Researcher: How does an antibody grip a site that mixes tyrosines and aliphatic side chains with lysines, arginine and the exposed backbone of strands? The target is a DUF4177 domain-containing protein from Prevotellaceae.

Target sequence: MWGIYYKVNGKGQYKNYMDGTYTEMKKASDELIARATAKGFKMIRRAQGTGGVNLTYSDGKTRVEIVYVENERDREWLAFFDKCQAEREAKAA

Starting Fv, heavy chain (HC) and light chain (LC): VH: EVQLVESGGGLVKPGGSLKLSCAASGFTFDEYAMSWVRQTPEKRLEWVAMIEAVLDITYYPDSVKGRFTISRDNAKNTLYLQMSSLRSEDTAMYYCARASEDNMLDYWGQGTLVTVSA VL: DIQMTQSPASQSASLGESVTITCLASQTISRFLAWYQQKPGKSPQLLIYAASKLADGVPSRFSGSGSGTKFSFKISSLQAEDFVSYYCQQGLDNFLTFGGGTKLEIK

Folding the sequences together gives this model.
């Protein structure tokens, strides 16, 4: 089971775009990237980890991180990560 | 000053259609996700649609999916809700709201009333 | 579906007292919870976001706490204008759910 998540400008939570099979995820990814490209976004970063891929797209003003996660149950991990990031941002303020 | 002004509400028969509008001012409209939230006669608040700012991805609860369509025209600073196949349980005050990055609705319009009745 | 169970549905209190309103989420929503005030005939207004942060211009007598599944909203030293309705809302992903509301009434 795969999920696509995204975050805008490094702020807030990673939000779910879709959950599905690998084939469904690939189709959804192509559609998402085409939508970003049509709005003038270009890939500025690609990173690979043990469990997935993180892409960053930008139009020069806005950044969109797209994260591909195998194993939908890791949604709790993504929510926990967003909590930790918000706590760091609160301490920095 | 942030302002959101809804319009297009009215009386409609079951099975009918209606298109709501929300005129936005006082902020950079295209930078914000926007939402429609309705309040039933019983005073329950129900979220009915979201359109995110960057890629215009849309989201709906199952109760309205396939019947309601949220859209935006950034050139006109206007949010829309096209409603079709209306049912009596869709009777509510419909609010336009601006969403922050964590889907906290920081500004709301005054609402427009939709009544679905035979 | 994330369900929000808000309690109590109504509460009576006197001026100067403190009250606490609770929301329970059916699954973890981290800190993505807001509290709204709604005066009669008006739209809701944001009071608290990210579970505990006061929105601009909100008096310090309002506070919020919690994370995960249990959240509390407290009004200290109740003023006359506080006897209105309050709602919680979760904002995990782009699927929003509201609590059932609490009407606060003056004794």
């Amino acid at each position: 089971m795969w999920g696509i998540y995204y975050k805008v400008n490094g702020k807030g939570q990673y939000k779910n775009y879709m959950d599905g099979t690998y084939t469904e995820m690939k189709k959804a990814s192509d559609e998402l990237i085409a939508r970003a490209t049509a709005k003038g976004f270009k890939m500025i970063r690609r990173a690979q980890g043990t469990g997935g891929v993180n892409l960053t797209y930008s139009d020069g003003k806005t950044r969109v991180e797209i994260v591909y996660v195998e194993n939908e149950r890791d949604r709790e991990w993504l929510a926990f990560f967003d909590k930790c990031q918000a706590e760091r941002e609160a301490k920095a303020a | 000053e942030v302002q959101l002004v809804e319009s297009g509400g009215g009386l409609v028969k079951p099975g009918g259609s209606l298109k709501l509008s929300c005129a936005a001012s006082g902020f950079t409209f295209d930078e914000y996700a926007m939402s429609w939230v309705r309040q039933t006669p019983e005073k329950r608040l129900e979220w009915v649609a979201m359109i995110e700012a960057v890629l215009d991805i849309t989201y709906y609860p199952d109760s309205v999916k396939g019947r309601f369509t949220i859209s935006r025209d950034n050139a006109k600073n206007t949010l829309y809700l096209q409603m079709s196949s209306l049912r009596s349980e869709d009777t509510a005050m419909y609010y336009c709201a601006r969403a922050s990055e964590d889907n906290m609705l920081d500004y709301w319009g005054q609402g427009t009333l939709v009544t679905v009745s035979a | 579906d994330i369900q929000m169970t808000q309690s109590p549905a109504s509460q009576s209190a006197s001026l100067g007292e403190s009250v606490t309103i609770t929301c329970l989420a059916s699954q973890t929503i981290s800190r993505f919870l807001a509290w709204y005030q709604q005066k009669p005939g008006k739209s809701p207004q944001l009071l608290i976001y990210a579970a505990s942060k006061l929105a601009d211009g909100v008096p310090s007598r309002f506070s919020g706490s919690g994370s995960g599944t249990k959240f509390s909203f407290k009004i200290s030293s109740l003023q006359a204008e506080d006897f209105v309705s309050y709602y919680c809302q979760q904002g995990l992903d782009n699927f929003l759910t509201f609590g059932g509301g609490t009407k606060l009434e003056i004794k």

Modeller: It has to cover greasy patches while giving polar groups partners. Every structure and change in binding here comes from computation, not measurement. Numbering is sequential along each chain, not a standard antibody scheme, and residues without HC or LC are the target's.

Initially, HC V54, L55 and I57 in CDR-H2 cover hydrophobic target residues, HC D56 pairs with target K39, and both CDR3 loops hydrogen-bond along the target's Q13 to N16 strand.

Researcher: What does LC F32L do in CDR-L1?

Modeller: It is expected to leave affinity about the same. Leucine rests against target Q13 as phenylalanine does, so that contact seems not to need a ring.

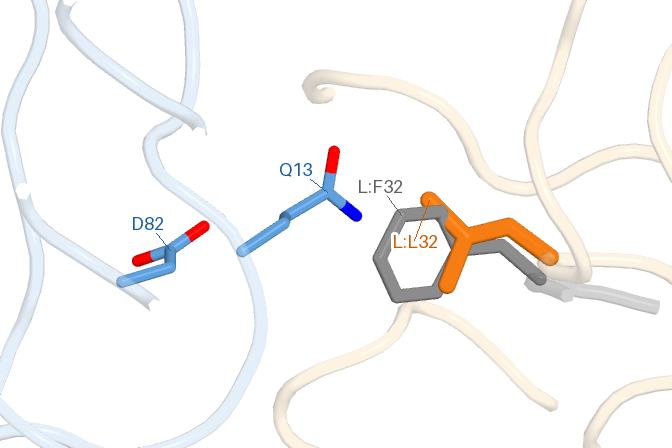
LC F32L near target Q13 and D82, with the old side chain gray, the new one orange and target residues blue. The close-ups each come from a single predicted structure, whose polar contacts are dashed; the description keeps to bonds found in a majority of the models.

Researcher: And HC I57R in CDR-H2?

Modeller: That is expected to reduce affinity. Isoleucine sits against target Y6, Y17 and L32, whereas the arginine variant cannot be placed reliably. A long, charged side chain probably suits this hydrophobic patch poorly.

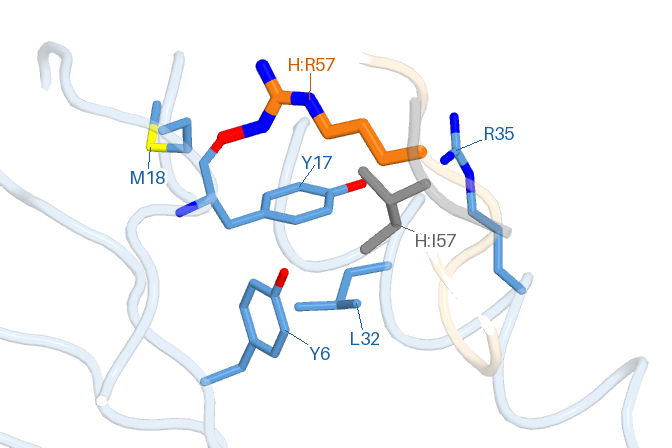
HC I57R with target Y6, Y17, L32 and R35.

Researcher: What about HC E52R, HC E101F and LC D93N together?

Modeller: Expect a sharp reduction in affinity. In the current lead, HC E52 grazes target Y6, the HC E101 backbone bonds to K15, and LC D93 bonds to Q13 and N16 and pairs with R75. The variant has no dependable pose. Removing three acids near a basic surface may hurt, but no single mutation can be blamed.

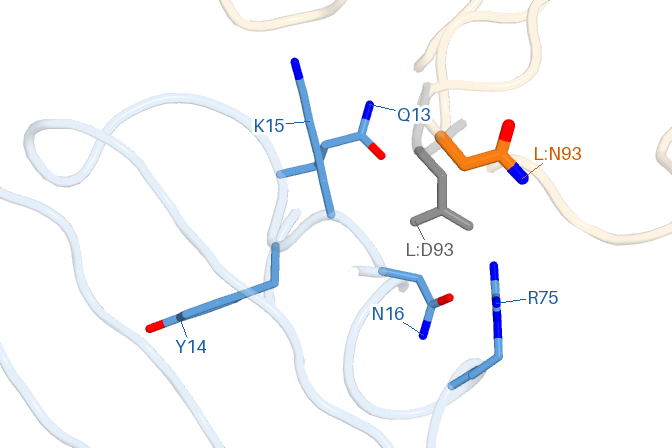
LC D93N laid onto the earlier pose, beside target Q13, K15, N16 and R75.

Researcher: LC N94Y, in CDR-L3?

Modeller: Affinity is expected to fall. Asparagine hydrogen-bonds to target Y6 and K15, while tyrosine only leans on K15. Hydrogen bonds from HC L55, D102 and N103 also disappear, suggesting that the ring disturbs a wider polar network.

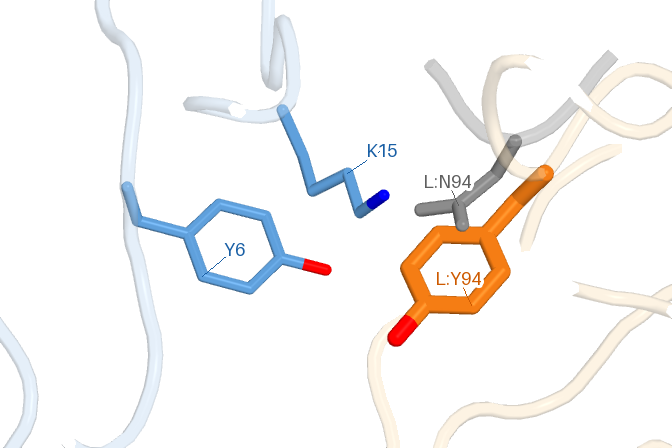
LC N94Y with target Y6 and K15.

Researcher: Suppose HC E52V is combined with LC F32L and LC D93N.

Modeller: No real change in affinity is expected. The pose shifts: HC V52 meets target Y6, LC L32 meets K15, and LC N93 bonds to the Y17 backbone in place of aspartate's contacts. HC E31 gains polar partners while HC Y59 loses its bond to Y6, so gains and losses may cancel.

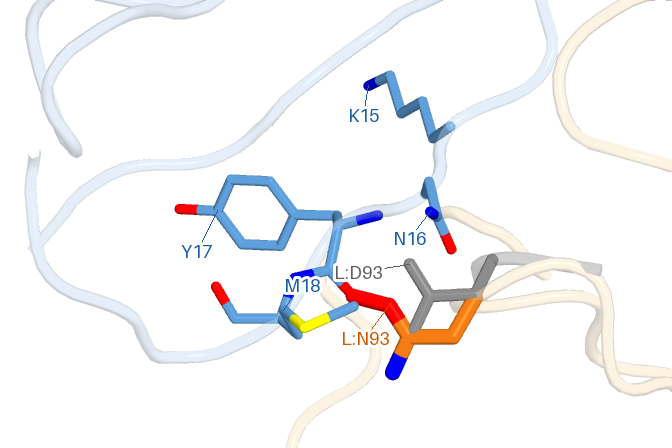
LC D93N near target K15, N16 and Y17, with the old binder laid onto the new pose.

Researcher: How does LC L92V fare in CDR-L3?

Modeller: Predicted affinity holds steady. Leucine only brushes target Q13 and R75, and valine brushes Q13, so little seems at stake.

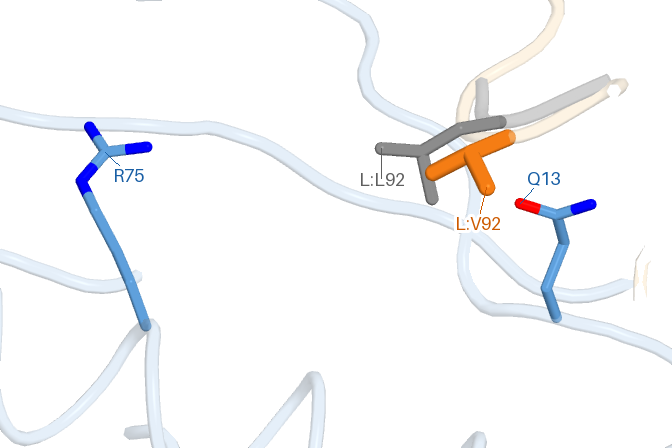
LC L92V with target Q13 and R75.

Researcher: And LC R31T in CDR-L1?

Modeller: It is expected to make little difference to affinity. Neither side chain keeps a lasting contact with the target.

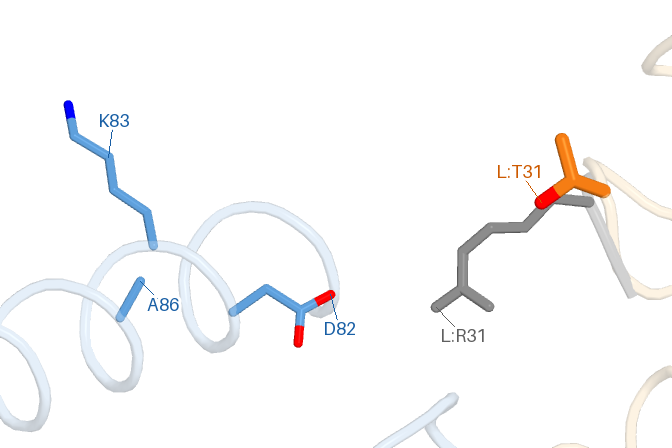
LC R31T with target D82, K83 and A86.

Researcher: What happens with HC E101H in CDR-H3?

Modeller: It is expected to reduce affinity greatly. Glutamate's backbone bonds to target K15, and with histidine no reliable pose emerges. Histidine has the same backbone, so the cause may be the ring or the loss of negative charge near target K11 and K15. That also fits the variant containing HC E101F.

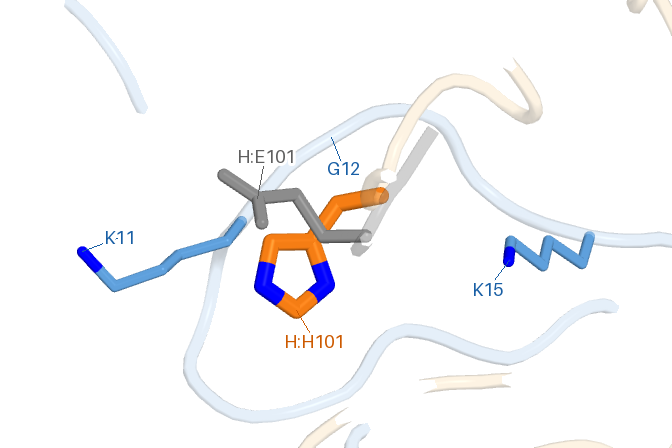
HC E101H with target K11, G12 and K15.

Researcher: LC D93G?

Modeller: This is expected to enhance affinity, and it becomes the current lead. Glycine keeps the backbone bond to target Q13 but gives up the N16 contacts and R75 salt bridge. HC L55 gains Y6, though other CDR-H2 packing is lost. The contacts don't explain the gain; perhaps flexibility helps the loop settle.

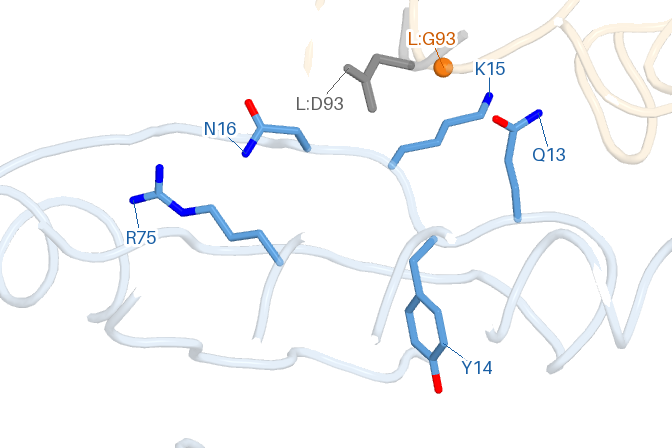
LC D93G with target Q13, K15, N16 and R75.

Researcher: Take HC D102N with LC F32H and LC K53F.

Modeller: A large drop in affinity is expected. HC N102 loses aspartate's bond to the target Q13 backbone, and LC H32 loses the packing on Q13. In CDR-L2, LC F53 still touches target A90 and A93 but lacks lysine's bond to the E89 backbone. Any of these losses could contribute.

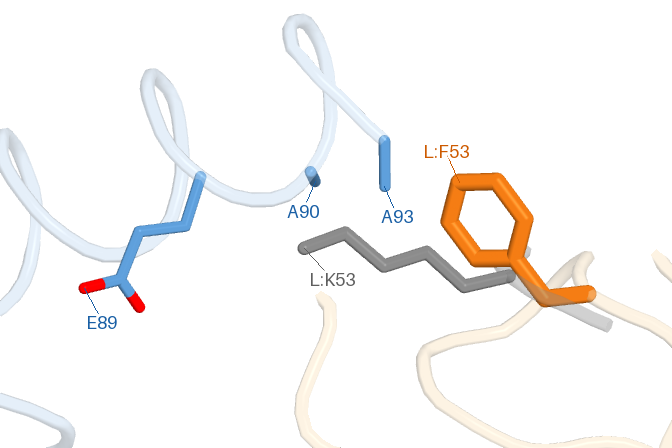
LC K53F with target E89, A90 and A93.

Researcher: What of HC I57Y, LC S30H and LC F32Y?

Modeller: Together they are expected to reduce affinity severely. The original residues touch the target at Y6, Y17 and L32, at K83, and at Q13 and A86, respectively. The variant cannot be positioned with confidence. All three replacements are larger, so crowding is plausible, though unproven.

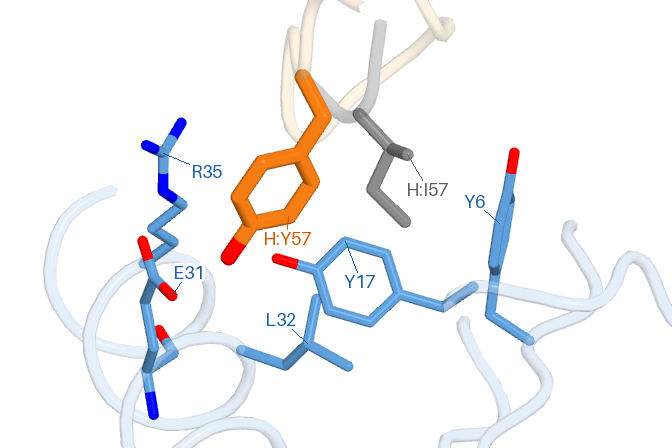
HC I57Y with target Y6, Y17, L32 and R35.

Researcher: And LC G93L?

Modeller: Expected affinity goes down. The backbone bond to target Q13 survives and HC E52 gains contact with K15, so the contacts offer no clear cause. Leucine makes no new contact of its own, and its greasy bulk may sit awkwardly beside this polar strand.

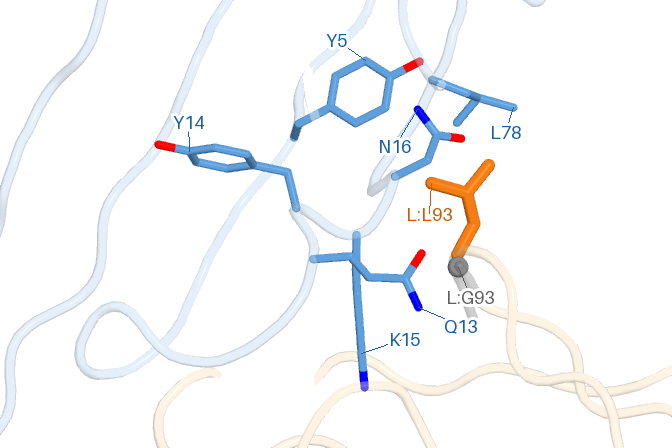
LC G93L with target Q13, Y14, K15 and N16.

Researcher: What does HC E52Y do in CDR-H2?

Modeller: It is expected to enhance affinity and is carried forward. In the glycine-bearing lead, glutamate bonds to target Y6 and pairs with K15. Tyrosine instead lies against Q13 and Y14, and the pose shifts. HC E31 gains V8 and N9, and the HC A53 backbone bonds to Y6, while HC Y59 loses its Y6 bond. The broad ring seems to support a better fit along the strands.

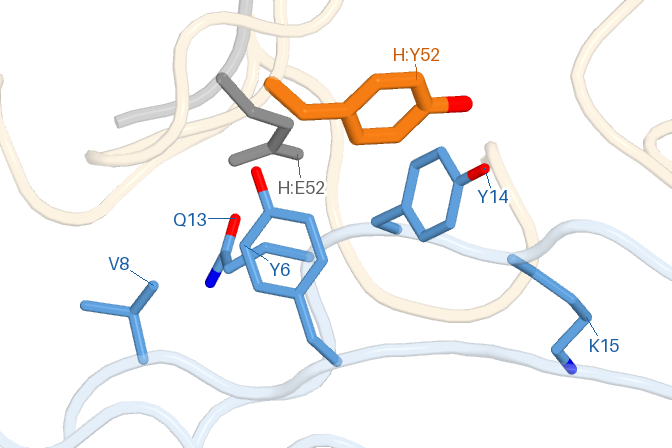
HC E52Y with target Y6, Q13, Y14 and K15.

Researcher: How about HC S100E, LC L92M and LC G93N?

Modeller: Enhanced affinity is expected, making this the current lead. LC N93 bonds to the target Y17 backbone, which glycine only skims, and LC M92 packs against Y17 as leucine does. HC position 100 has no persistent contact either way. The new bond is a plausible reason, but the three effects cannot be separated.

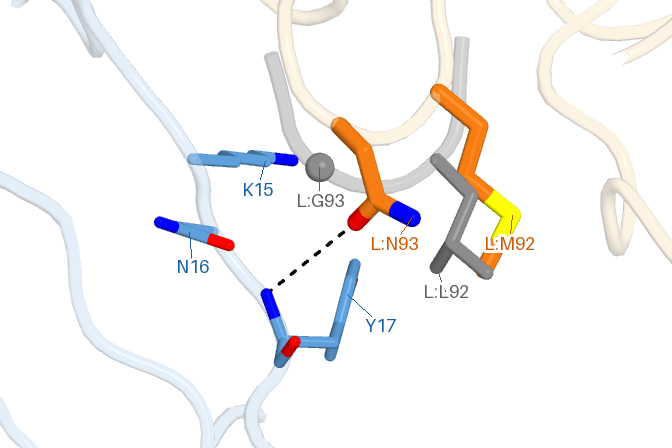
LC G93N and LC L92M with target K15, N16 and Y17.

Researcher: HC Y52S?

Modeller: That mutation is expected to reduce affinity. Serine bonds to target Y6 but loses tyrosine's contacts with Q13 and Y14. Backbone bonds from HC E31 and A53 to Q13 vanish too, suggesting that the ring helps hold its neighbours in place.

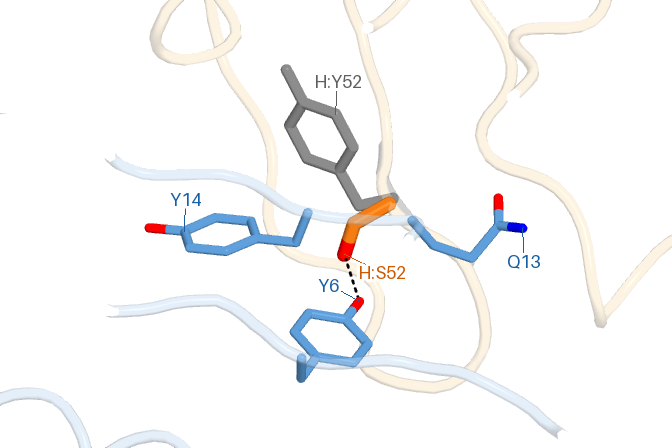
HC Y52S with target Y6, Q13 and Y14.

Researcher: What about HC Y52Q, HC L55V and LC F32V?

Modeller: Affinity is expected to fall steeply. The pose moves, with HC Q52 contacting target Y6 and K15 instead of spanning Y6, Q13 and Y14. The shorter HC V55 misses A36 and V64, and LC V32 loses Y17. Reduced coverage at all three may add up, despite new bonds elsewhere.

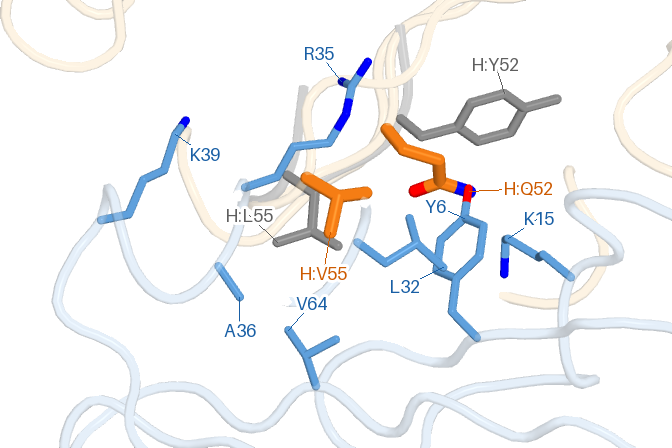
HC L55V and HC Y52Q with target Y6, K15, L32, A36 and V64.

Researcher: And HC Y52L, HC I57P and LC F95Y?

Modeller: These are expected to reduce affinity substantially. HC L52 keeps only target Y6, HC P57 loses Y6 and Y14, and LC position 95 stays out of regular contact. The shifted pose drops two backbone bonds to Q13 and brings LC R31 near the like-charged target R75. The cost cannot be assigned to one mutation.

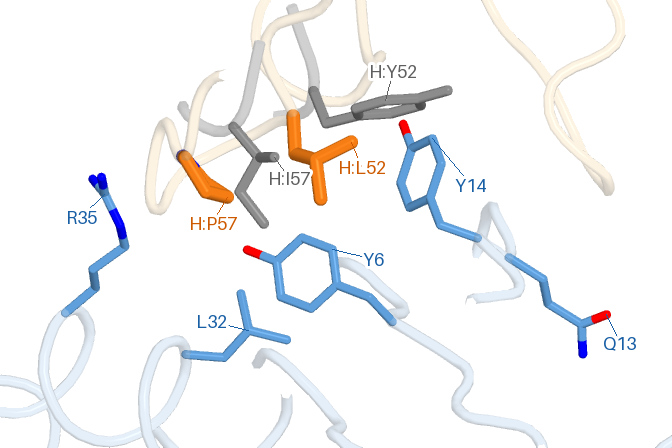
HC I57P and HC Y52L with target Y6, Q13, Y14, L32 and R35.

Researcher: Which design is best overall?

Modeller: The one carrying HC E52Y, HC S100E, LC L92M and LC D93N, the last reached through glycine. Its predicted affinity is far above the start's, with moderate confidence in the interface.

Final sequence: VH: EVQLVESGGGLVKPGGSLKLSCAASGFTFDEYAMSWVRQTPEKRLEWVAMIYAVLDITYYPDSVKGRFTISRDNAKNTLYLQMSSLRSEDTAMYYCARAEEDNMLDYWGQGTLVTVSA VL: DIQMTQSPASQSASLGESVTITCLASQTISRFLAWYQQKPGKSPQLLIYAASKLADGVPSRFSGSGSGTKFSFKISSLQAEDFVSYYCQQGMNNFLTFGGGTKLEIK

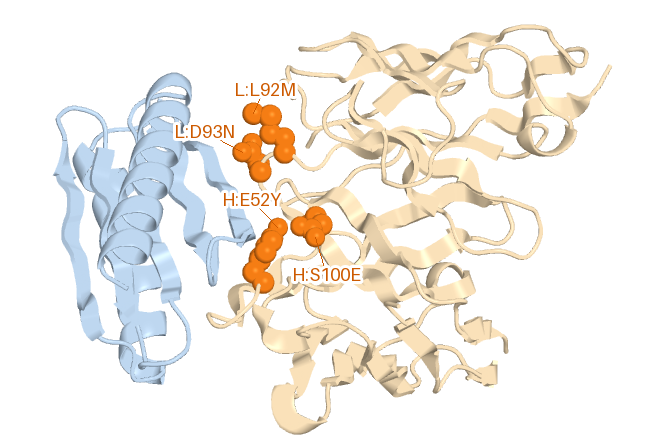
The final complex, target pale blue and binder pale orange, with side chains that differ from the start as orange spheres.

Researcher: What does this target want from a binder?

Modeller: The predictions favor a hydrophobic CDR-H2 flanked by polar contacts. Tyrosine at HC 52 covers target Y6, Q13 and Y14, while aliphatic HC V54, L55 and I57 cover the patch including V8, L32, A36 and F41. Acids meet the target's lysines: HC D56 at K39, and HC E101 and D102 at K15. HC E31 and A53 bond to Q13, and asparagines at LC 93 and 94 bond to the target backbone at Y17 and K15.

The predictions argue against arginine at HC 57, histidine at HC 101, shrinking HC Y52 to serine, and bulky replacements such as leucine at LC 93 or tyrosine at LC 94.